# Side-chain swaps in a minibinder against a UspA-like universal stress protein

The binder covered a surface of the UspA-like universal stress protein made up of its last β-strand, the helices on either side and the adjoining loops. All structures were predicted, and every change in binding was computed from those models rather than measured.

Target sequence: MTQQLLVPMDDSALARSALEHALTAFDEVAVTVVHVVDDLEVAYGGGAPGVADGEPDFFADVRTIADEHDATVETAVIEGAPADAIVEHVRTEPVDGIVMGSEGRSGVSRVLLGSVAEAVARRSPVPVTIVPADDRGTGES

Starting minibinder, 86 residues: SKYNSYIIKWIDEDNGGEPRFIMFVPKDEDINKVEPIPGFDKYFKDLKEISLEELKELIKKQKGANLMIQRAKYLISKGYKIVKNQ

Folding the sequences together gives this model.
């Protein structure tokens, strides 16, 4: 039976790496990519109002990654506090596991997203795989 | 650090139990020298190596256990060992 993976997504290299991991490290999985529009992000103009305002530009990157792996992924935008929204989505949808990065959003503090990843990991009713930063590029090899 | 350490979280069947974390550490690495993943520092303490069979027993009632086992097998094939916090 095909397992259902959820991949929280934002505009960051690590979130894209988490998607690539989900598509390569598991056999016979269906992947759903979600972006959470935080009420605080909406209030500061960092995201679109509500989920009906279209999809983030970086979902095009998600589709490119999926195509490169000969895969099709579902995409969705959900609203709420990030950890709460992710956990609630998992409780109401047929999700078997979560794959996410330990950091997010380009230019945002690693500590801030690490808090979301840790909160999801503590609260999720399904297994959560945390993908650490790829050290290869930073090593300047 | 140049380590790639992966965390796979599992949770007790009761849904109210404390979450447990397993990590993957390069097989030849001393688990007492593992660099924490940022944001997960508290889980990189009191580490103990466990076998795949011990992992299977720990997560046997967890929803999504097959995904965790697939990932563990993959990482073992890549030269990692399974480590758990206490």
């Amino acid at each position: 039976m095909t397992q259902q993976l959820l991949v929280p997504m934002d505009d960051s290299a690590l979130a894209r790496s988490a998607l690539e991991h989900a598509l390569t490290a598991f056999d016979e999985v269906a992947v759903t990519v979600v972006h959470v529009v935080d009420d605080l992000e909406v209030a500061y103009g960092g995201g679109a109002p509500g989920v009906a305002d279209g999809e983030p530009d970086f979902f095009a990157d998600v589709r490119t990654i999926a195509d490169e792996h000969d895969a099709t992924v579902e995409t969705a935008v959900i609203e709420g506090a990030p950890a709460d929204a992710i956990v609630e989505h998992v409780r109401t949808e047929p999700v078997d596991g979560i794959v996410m990065g330990s950091e997010g959003r380009s230019g945002v503090s690693r500590v801030l997203l690490g808090s979301v990843a840790e909160a999801v990991a503590r609260r999720s009713p399904v297994p959560v795989t945390i993908v650490p930063a790829d050290d290869r590029g930073t090593g300047e090899s | 650090s140049k380590y790639n350490s992966y965390i796979i979280k599992w949770i007790d069947e009761d849904n109210g139990g404390e979450p447990r974390f397993i990590m993957f550490v390069p097989k030849d690495e001393d688990i007492n020298k593992v660099e924490p993943i940022p944001g997960f520092d508290k889980y990189f303490k009191d580490l103990k190596e466990i076998s795949l069979e011990e992992l299977k027993e720990l997560i046997k009632k967890q929803k999504g256990a097959n995904l965790m086992i697939q990932r563990a097998k993959y990482l073992i094939s890549k030269g990692y060992k399974i480590v758990k916090n206490q």

In the starting model, the binder's first strand paired with the target strand at Val128 and Ile130. A binder loop lay over the target helix bearing Glu118 and Ala121, while the binder's second helix met the patch around Leu5, Ala25 and Phe26. Each variant carried a single swap and was compared with the template, meaning the best design up to that point.

## The N-terminus, the paired strand and the adjacent loop

Y3K replaced a tyrosine in the binder's N-terminal loop that grazed target Asp135. The swap did essentially nothing to predicted binding, and the starting design remained the template. Lys3 brushed target Pro132, Ala133 and Asp134, so neither side chain appeared to contribute much.

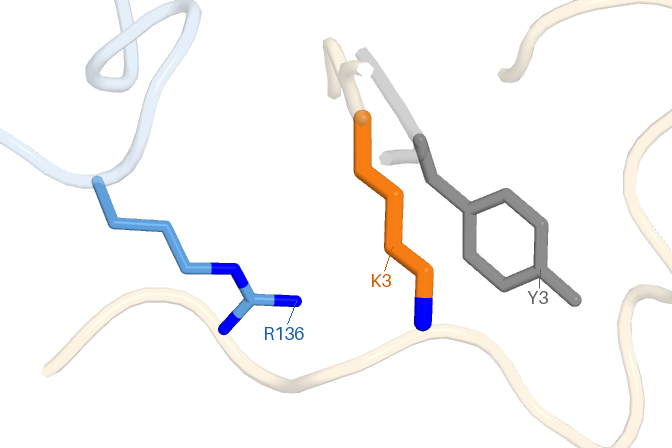
Y3K near target Arg136, with the old side chain in gray, the new one in orange and target residues in blue. Here and below, any dashes link polar atoms that lie close in one sampled model; some don't hold up in repeat predictions, and the text doesn't count them.

F40L shrank a binder loop residue that rested against target Ala117, Glu118, Ala121 and Ile130. Modelled affinity was maintained, and the swap was not kept. Leu40 only skimmed target Leu113 and Arg122, binder Ile37 left target Pro132, and binder Tyr43 lost its hydrogen bond to Glu118. The contacts did not explain why these losses were tolerated.

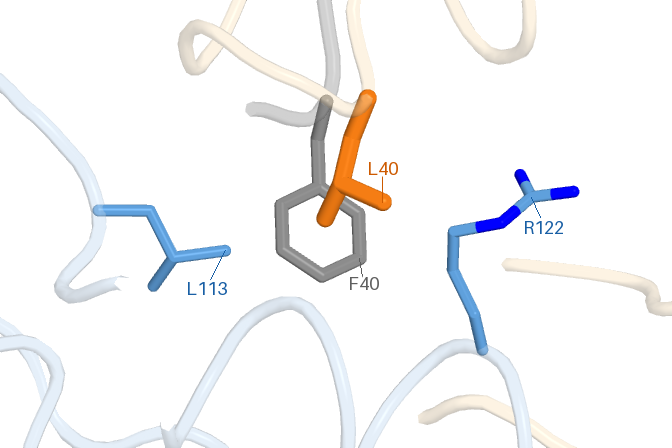
F40L with target Leu113 and Arg122, the old binder superposed on the new pose.

K9M removed the charge from a first-strand lysine that lay against target Ala121, hydrogen-bonded to the Ser124 backbone and paired its own backbone with Val128. Binding was predicted to be preserved, and the template was unchanged. Met9 lost the Ser124 bond but kept the other contacts, suggesting that a nonpolar chain could stand in for the lysine's hydrocarbon stem.

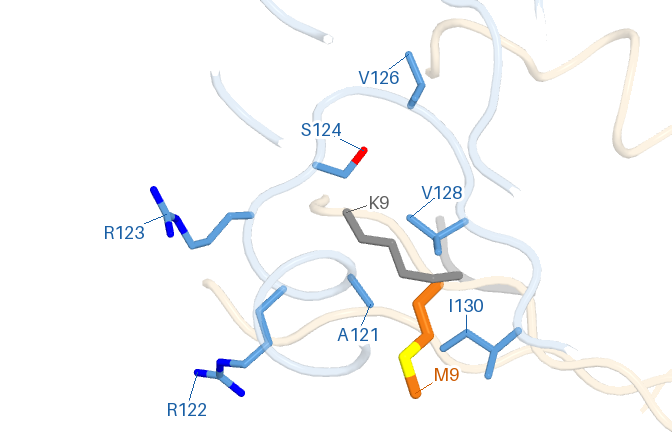
K9M among target Ala121, Ser124, Val128 and their neighbors.

N4D placed an acid in the N-terminal loop, where the asparagine had made no persistent contact with the target. Tighter binding was computed, and this variant became the template. Asp4 only grazed target His21. Elsewhere, binder Glu18 formed a salt bridge with target Arg122 and binder Gln70 settled against target Asp27, while binder Tyr74 left target Ala25. The gain may have reflected these wider adjustments more than any contact of the aspartate.

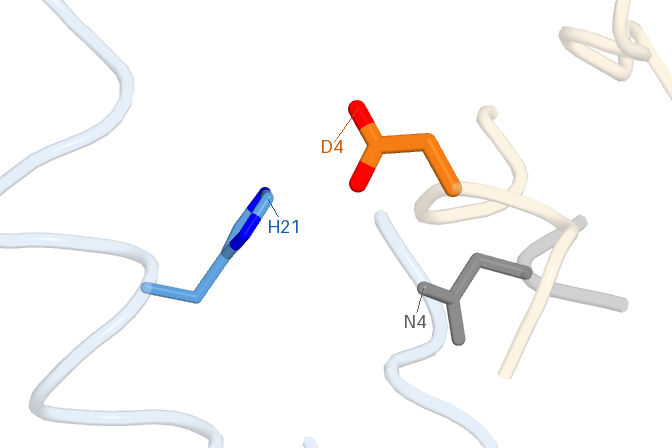
N4D with target His21, the old binder superposed on the new pose.

S1V put a branched, nonpolar residue at the binder's N-terminus, where serine had lightly touched target Asp134. The swap reduced predicted binding and was discarded. Val1 found no stable partner. Although binder Arg71 gained contact with target Thr129, the Glu18 salt bridge disappeared, as did the template's backbone hydrogen bonds from binder Tyr6 and Ile8 to target Ile130 and Val128. Loosened strand pairing was a plausible cause.

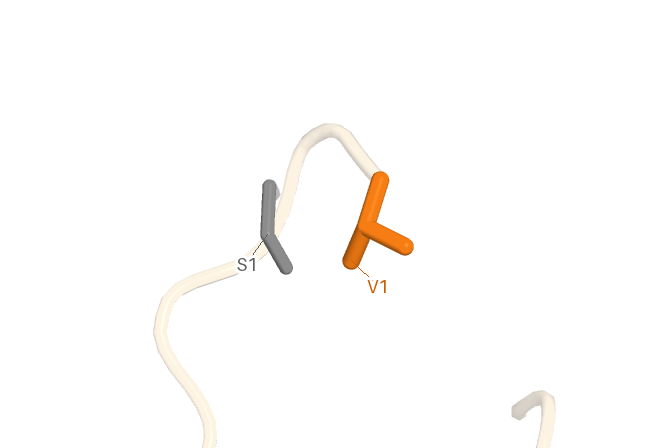
S1V, with the old binder superposed on the new pose and no target residue near enough to be drawn.

Y6F removed the hydroxyl from a first-strand residue that leaned on target Pro132 and paired through its backbone with Ile130. Predicted affinity held level, and tyrosine was retained. Phe6 lay against target His21 and Thr129, and binder Phe40 reached target Ser102. These gains may have offset the loss of the Glu18 salt bridge and of second-helix contacts with target Asp96 and Phe26.

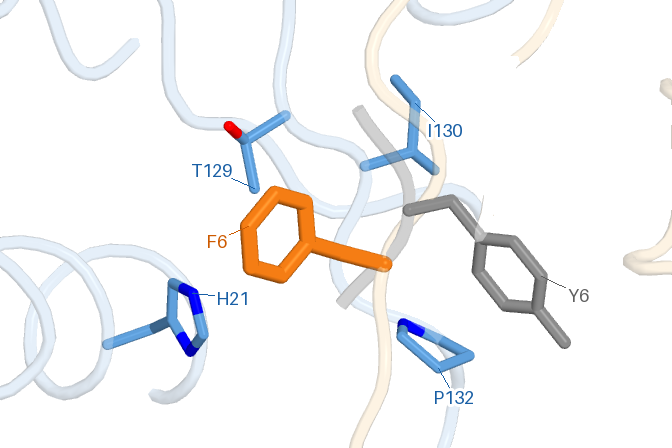
Y6F with target His21, Thr129, Ile130 and Pro132.

## The second helix and the strand beside it

R71T shortened a second-helix residue that rested on target Ala25 and hydrogen-bonded to its backbone. Predicted binding was greatly improved, and the variant became the template, carrying N4D with it. Thr71 made only glancing contact with target His21, Phe26 and Thr129, but the binder shifted. Its Tyr6 now lay against target His21 and Val131, and a backbone bond from its Ile7 to target Ile130 replaced those from Tyr6 and Ile8. The Glu18 salt bridge was lost. Removing the long arginine probably allowed the binder to seat more favorably as a whole.

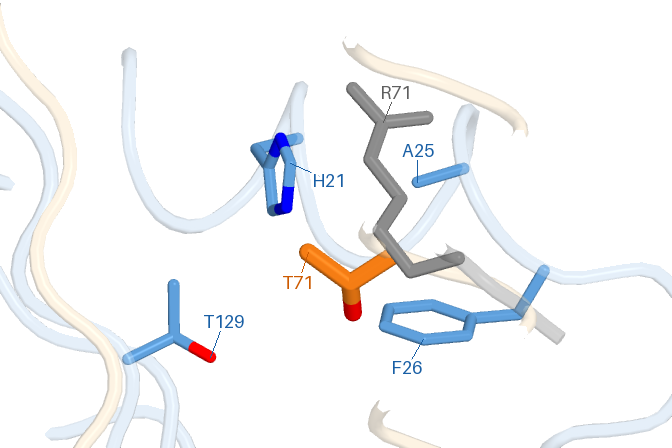
R71T with target His21, Ala25, Phe26 and Thr129.

I11P introduced proline into the first strand, where isoleucine had sat against target Pro125. The calculation gave weaker binding, so Ile11 stayed. Pro11 touched both Pro125 and Val126 of the target, so the cost probably lay in the backbone: proline lacks an amide hydrogen and fits poorly in most strands.

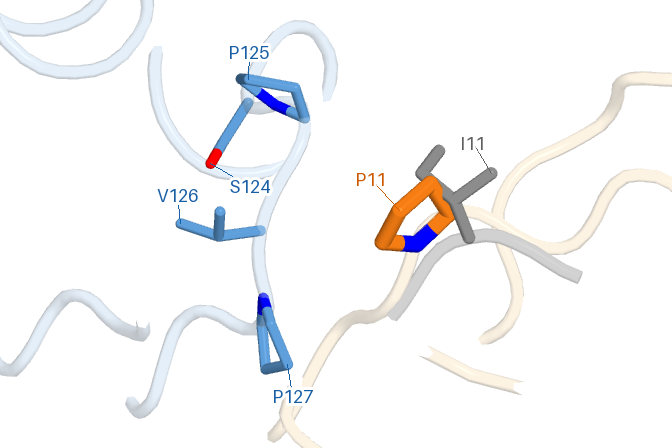
I11P with target Ser124, Pro125, Val126 and Pro127.

K9R enlarged binder Lys9, which in this template lay on target Ala121, hydrogen-bonded to the Ala121 and Ser124 backbones and paired with Val128. The swap lowered predicted binding and was dropped. Arg9 kept these contacts, added a bond to the target Arg122 backbone and pressed against Ser124, while binder Thr71 closed on target Phe26. The richer contacts did not explain the result, although the bulky guanidinium group may have been costly to accommodate.

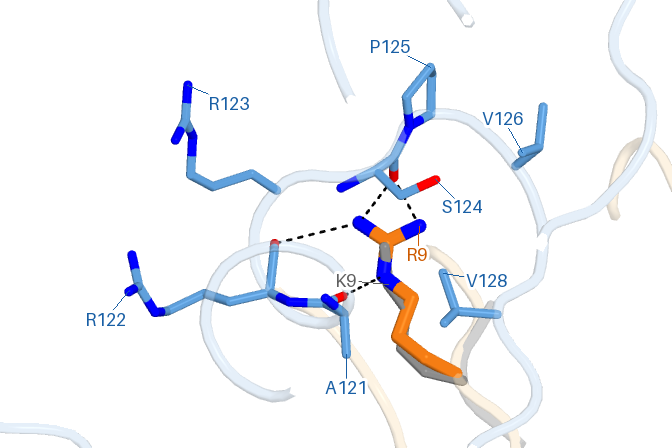
K9R with target Ala121, Arg122, Ser124, Val128 and nearby residues.

K9E reversed the charge of that lysine, beside the backbone of target Ala121 and Ser124. Modelled affinity worsened, and lysine was kept. Glu9 still met Ala121 and paired with Val128, and binder Trp10 reached target Pro127, but the side-chain hydrogen bonds vanished. Because methionine had been tolerated without such bonds on an earlier template, the likelier problem was a carboxylate facing backbone carbonyl oxygens.

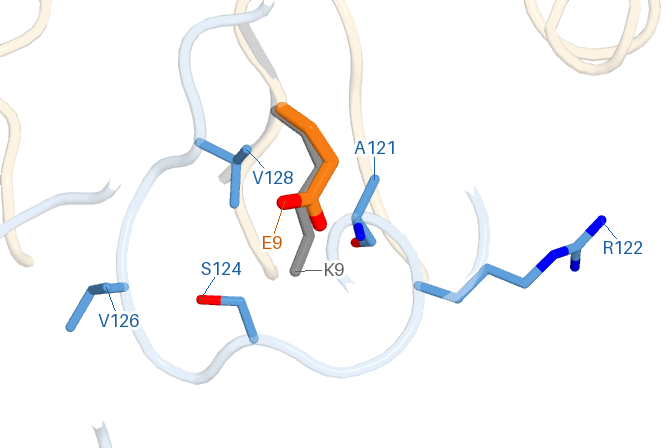
K9E with target Ala121, Arg122, Ser124, Val126 and Val128.

L67R put a charge into the second helix, where leucine nestled among target Gln3, Leu5, Phe26 and Asp96. Binding was predicted to be severely impaired, and the swap was rejected. Arg67 kept these neighbors and hydrogen-bonded to Gln3 and the Asp96 backbone. Despite some new packing elsewhere, binder Gln70 lost its hold on target Phe26 and Asp27, and binder Lys42 lost its salt bridge to target Glu118. The new bonds probably could not repay the cost of placing a charge against a partly hydrophobic patch.

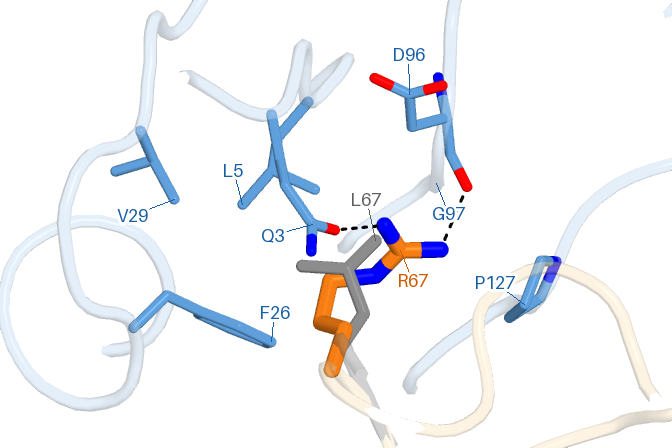
L67R with target Gln3, Leu5, Phe26, Asp96 and surrounding residues.

## The rim of the interface and the paired strand

D4K reversed the charge of binder Asp4, which lightly touched target Pro132. Computed binding was essentially unaltered, and aspartate stayed. Lys4 skimmed target Pro132 and Asp135. This tolerance suggested that negative charge itself had not been the source of the N4D gain.

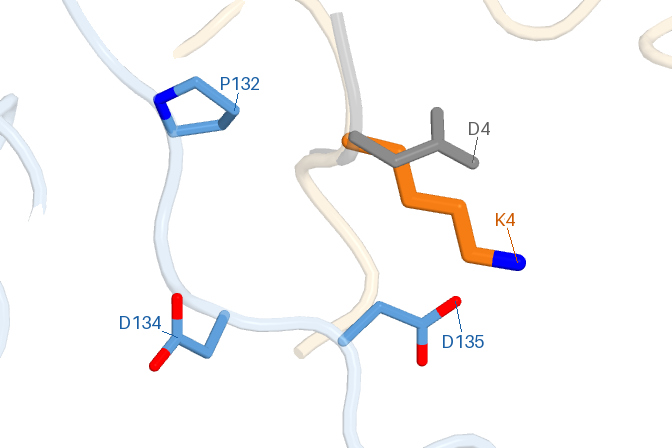
D4K with target Pro132, Asp134 and Asp135.

Q70F replaced a second-helix glutamine that lay against target Phe26 and hydrogen-bonded to the Asp27 backbone. The swap diminished predicted binding and was not adopted. Phe70 still met Phe26, and binder Asp4 and Thr71 drew closer to target Pro132 and Phe26, respectively. The ring could not supply the hydrogen bond, however, which probably accounted for the decline.

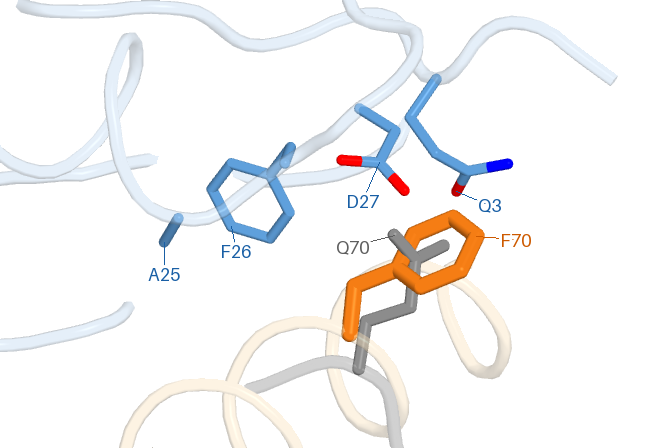
Q70F with target Gln3, Ala25, Phe26 and Asp27.

D4E added a methylene group to binder Asp4, whose only contact was the faint one with target Pro132. Predicted affinity fell sharply, and the template was retained. Glu4 grazed target Pro132 and Asp134, while binder Ile37 and Phe40 withdrew from target Ser102 and Ile130, respectively. Repulsion from Asp134 and looser loop packing may have contributed, although the contacts did not fully explain so large an effect.

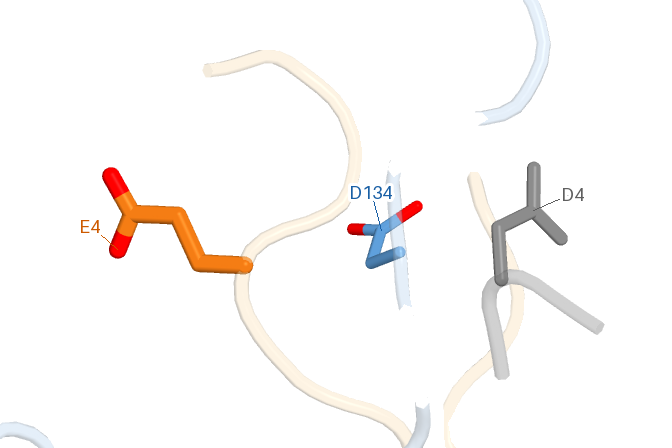
D4E with target Asp134, the old binder superposed on the new pose.

K9L substituted a branched hydrocarbon for the first-strand lysine that bonded to the backbone of target Ala121 and Ser124. Binding was preserved in the model, and the swap was not carried forward. Leu9 lost those bonds but kept the Ala121 packing and Val128 pairing. The binder shifted, its Ile7 and Ile37 leaving target Ile130 as contacts formed with target Val111, Pro127 and Pro132. As with methionine, nonpolar contact with Ala121 seemed sufficient.

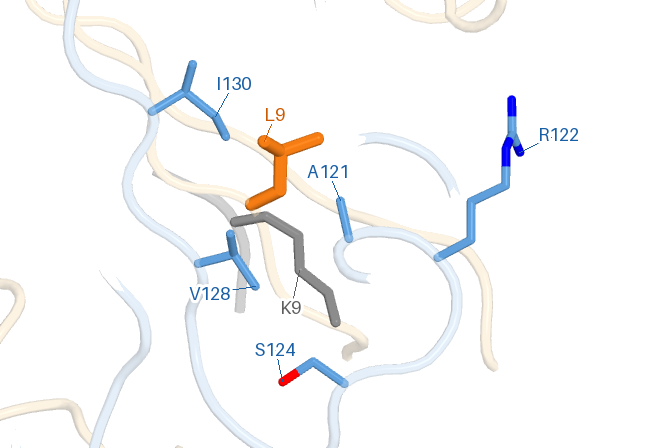
K9L with target Ala121, Arg122, Ser124, Val128 and Ile130.

Y74F removed the hydroxyl from a second-helix tyrosine lying across target His21, Thr24 and Ala25. Essentially unchanged binding was computed, and tyrosine remained. Phe74 covered the same residues, implying that the ring supplied the useful contact.

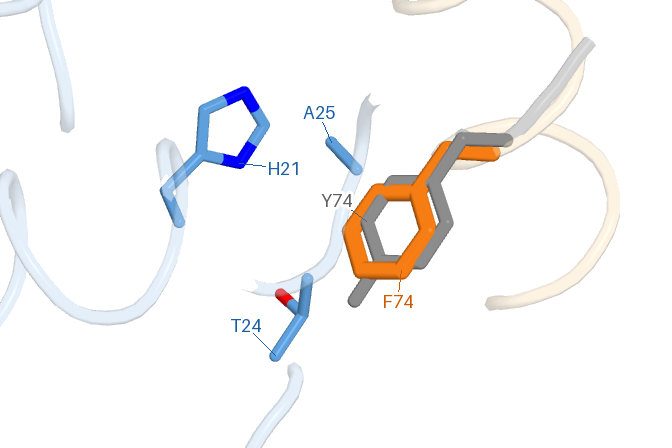
Y74F with target His21, Thr24 and Ala25.

## The interface as a whole

The best design combined N4D and R71T. It was predicted to bind far better than the starting design, and its interface was modelled with confidence.

Final sequence: SKYDSYIIKWIDEDNGGEPRFIMFVPKDEDINKVEPIPGFDKYFKDLKEISLEELKELIKKQKGANLMIQTAKYLISKGYKIVKNQ

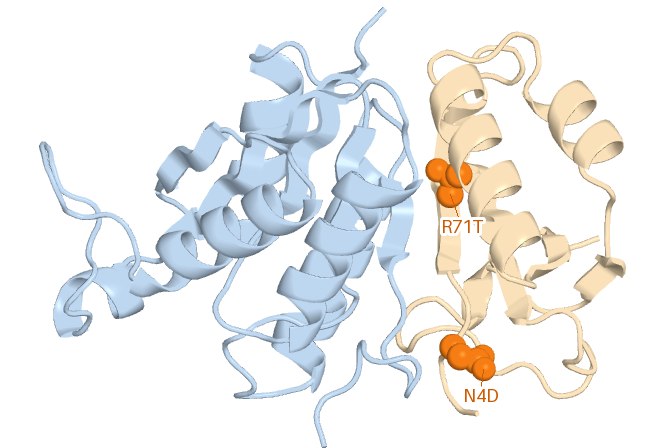
The final complex, with the target in pale blue, the binder in pale orange and the side chains that differ from the start as orange spheres.

The predictions favored a binder strand paired with target Ile130 and Val128 through positions 7 and 9, without proline at position 11. Position 9 suited lysine and tolerated methionine or leucine against target Ala121, whereas arginine and glutamate were disfavored. In the adjacent binder loop, Ile37 and Phe40 covered target Ile130 while Lys42 and Tyr43 engaged Glu118, although leucine had been tolerated at position 40 in the starting design.

On the binder's second helix, the models favored leucine over arginine at position 67 against target Leu5 and Phe26, a hydrogen-bonding glutamine over phenylalanine at 70, and a small threonine over arginine at 71. Either aromatic ring served at 74. Near the N-terminus, they preferred serine to valine at position 1 and aspartate or lysine at position 4, where glutamate was strongly disfavored. Additional hydrogen bonds alone were a poor guide: arginine formed them at positions 9, 67 and 71, yet at each a smaller residue was predicted to bind better.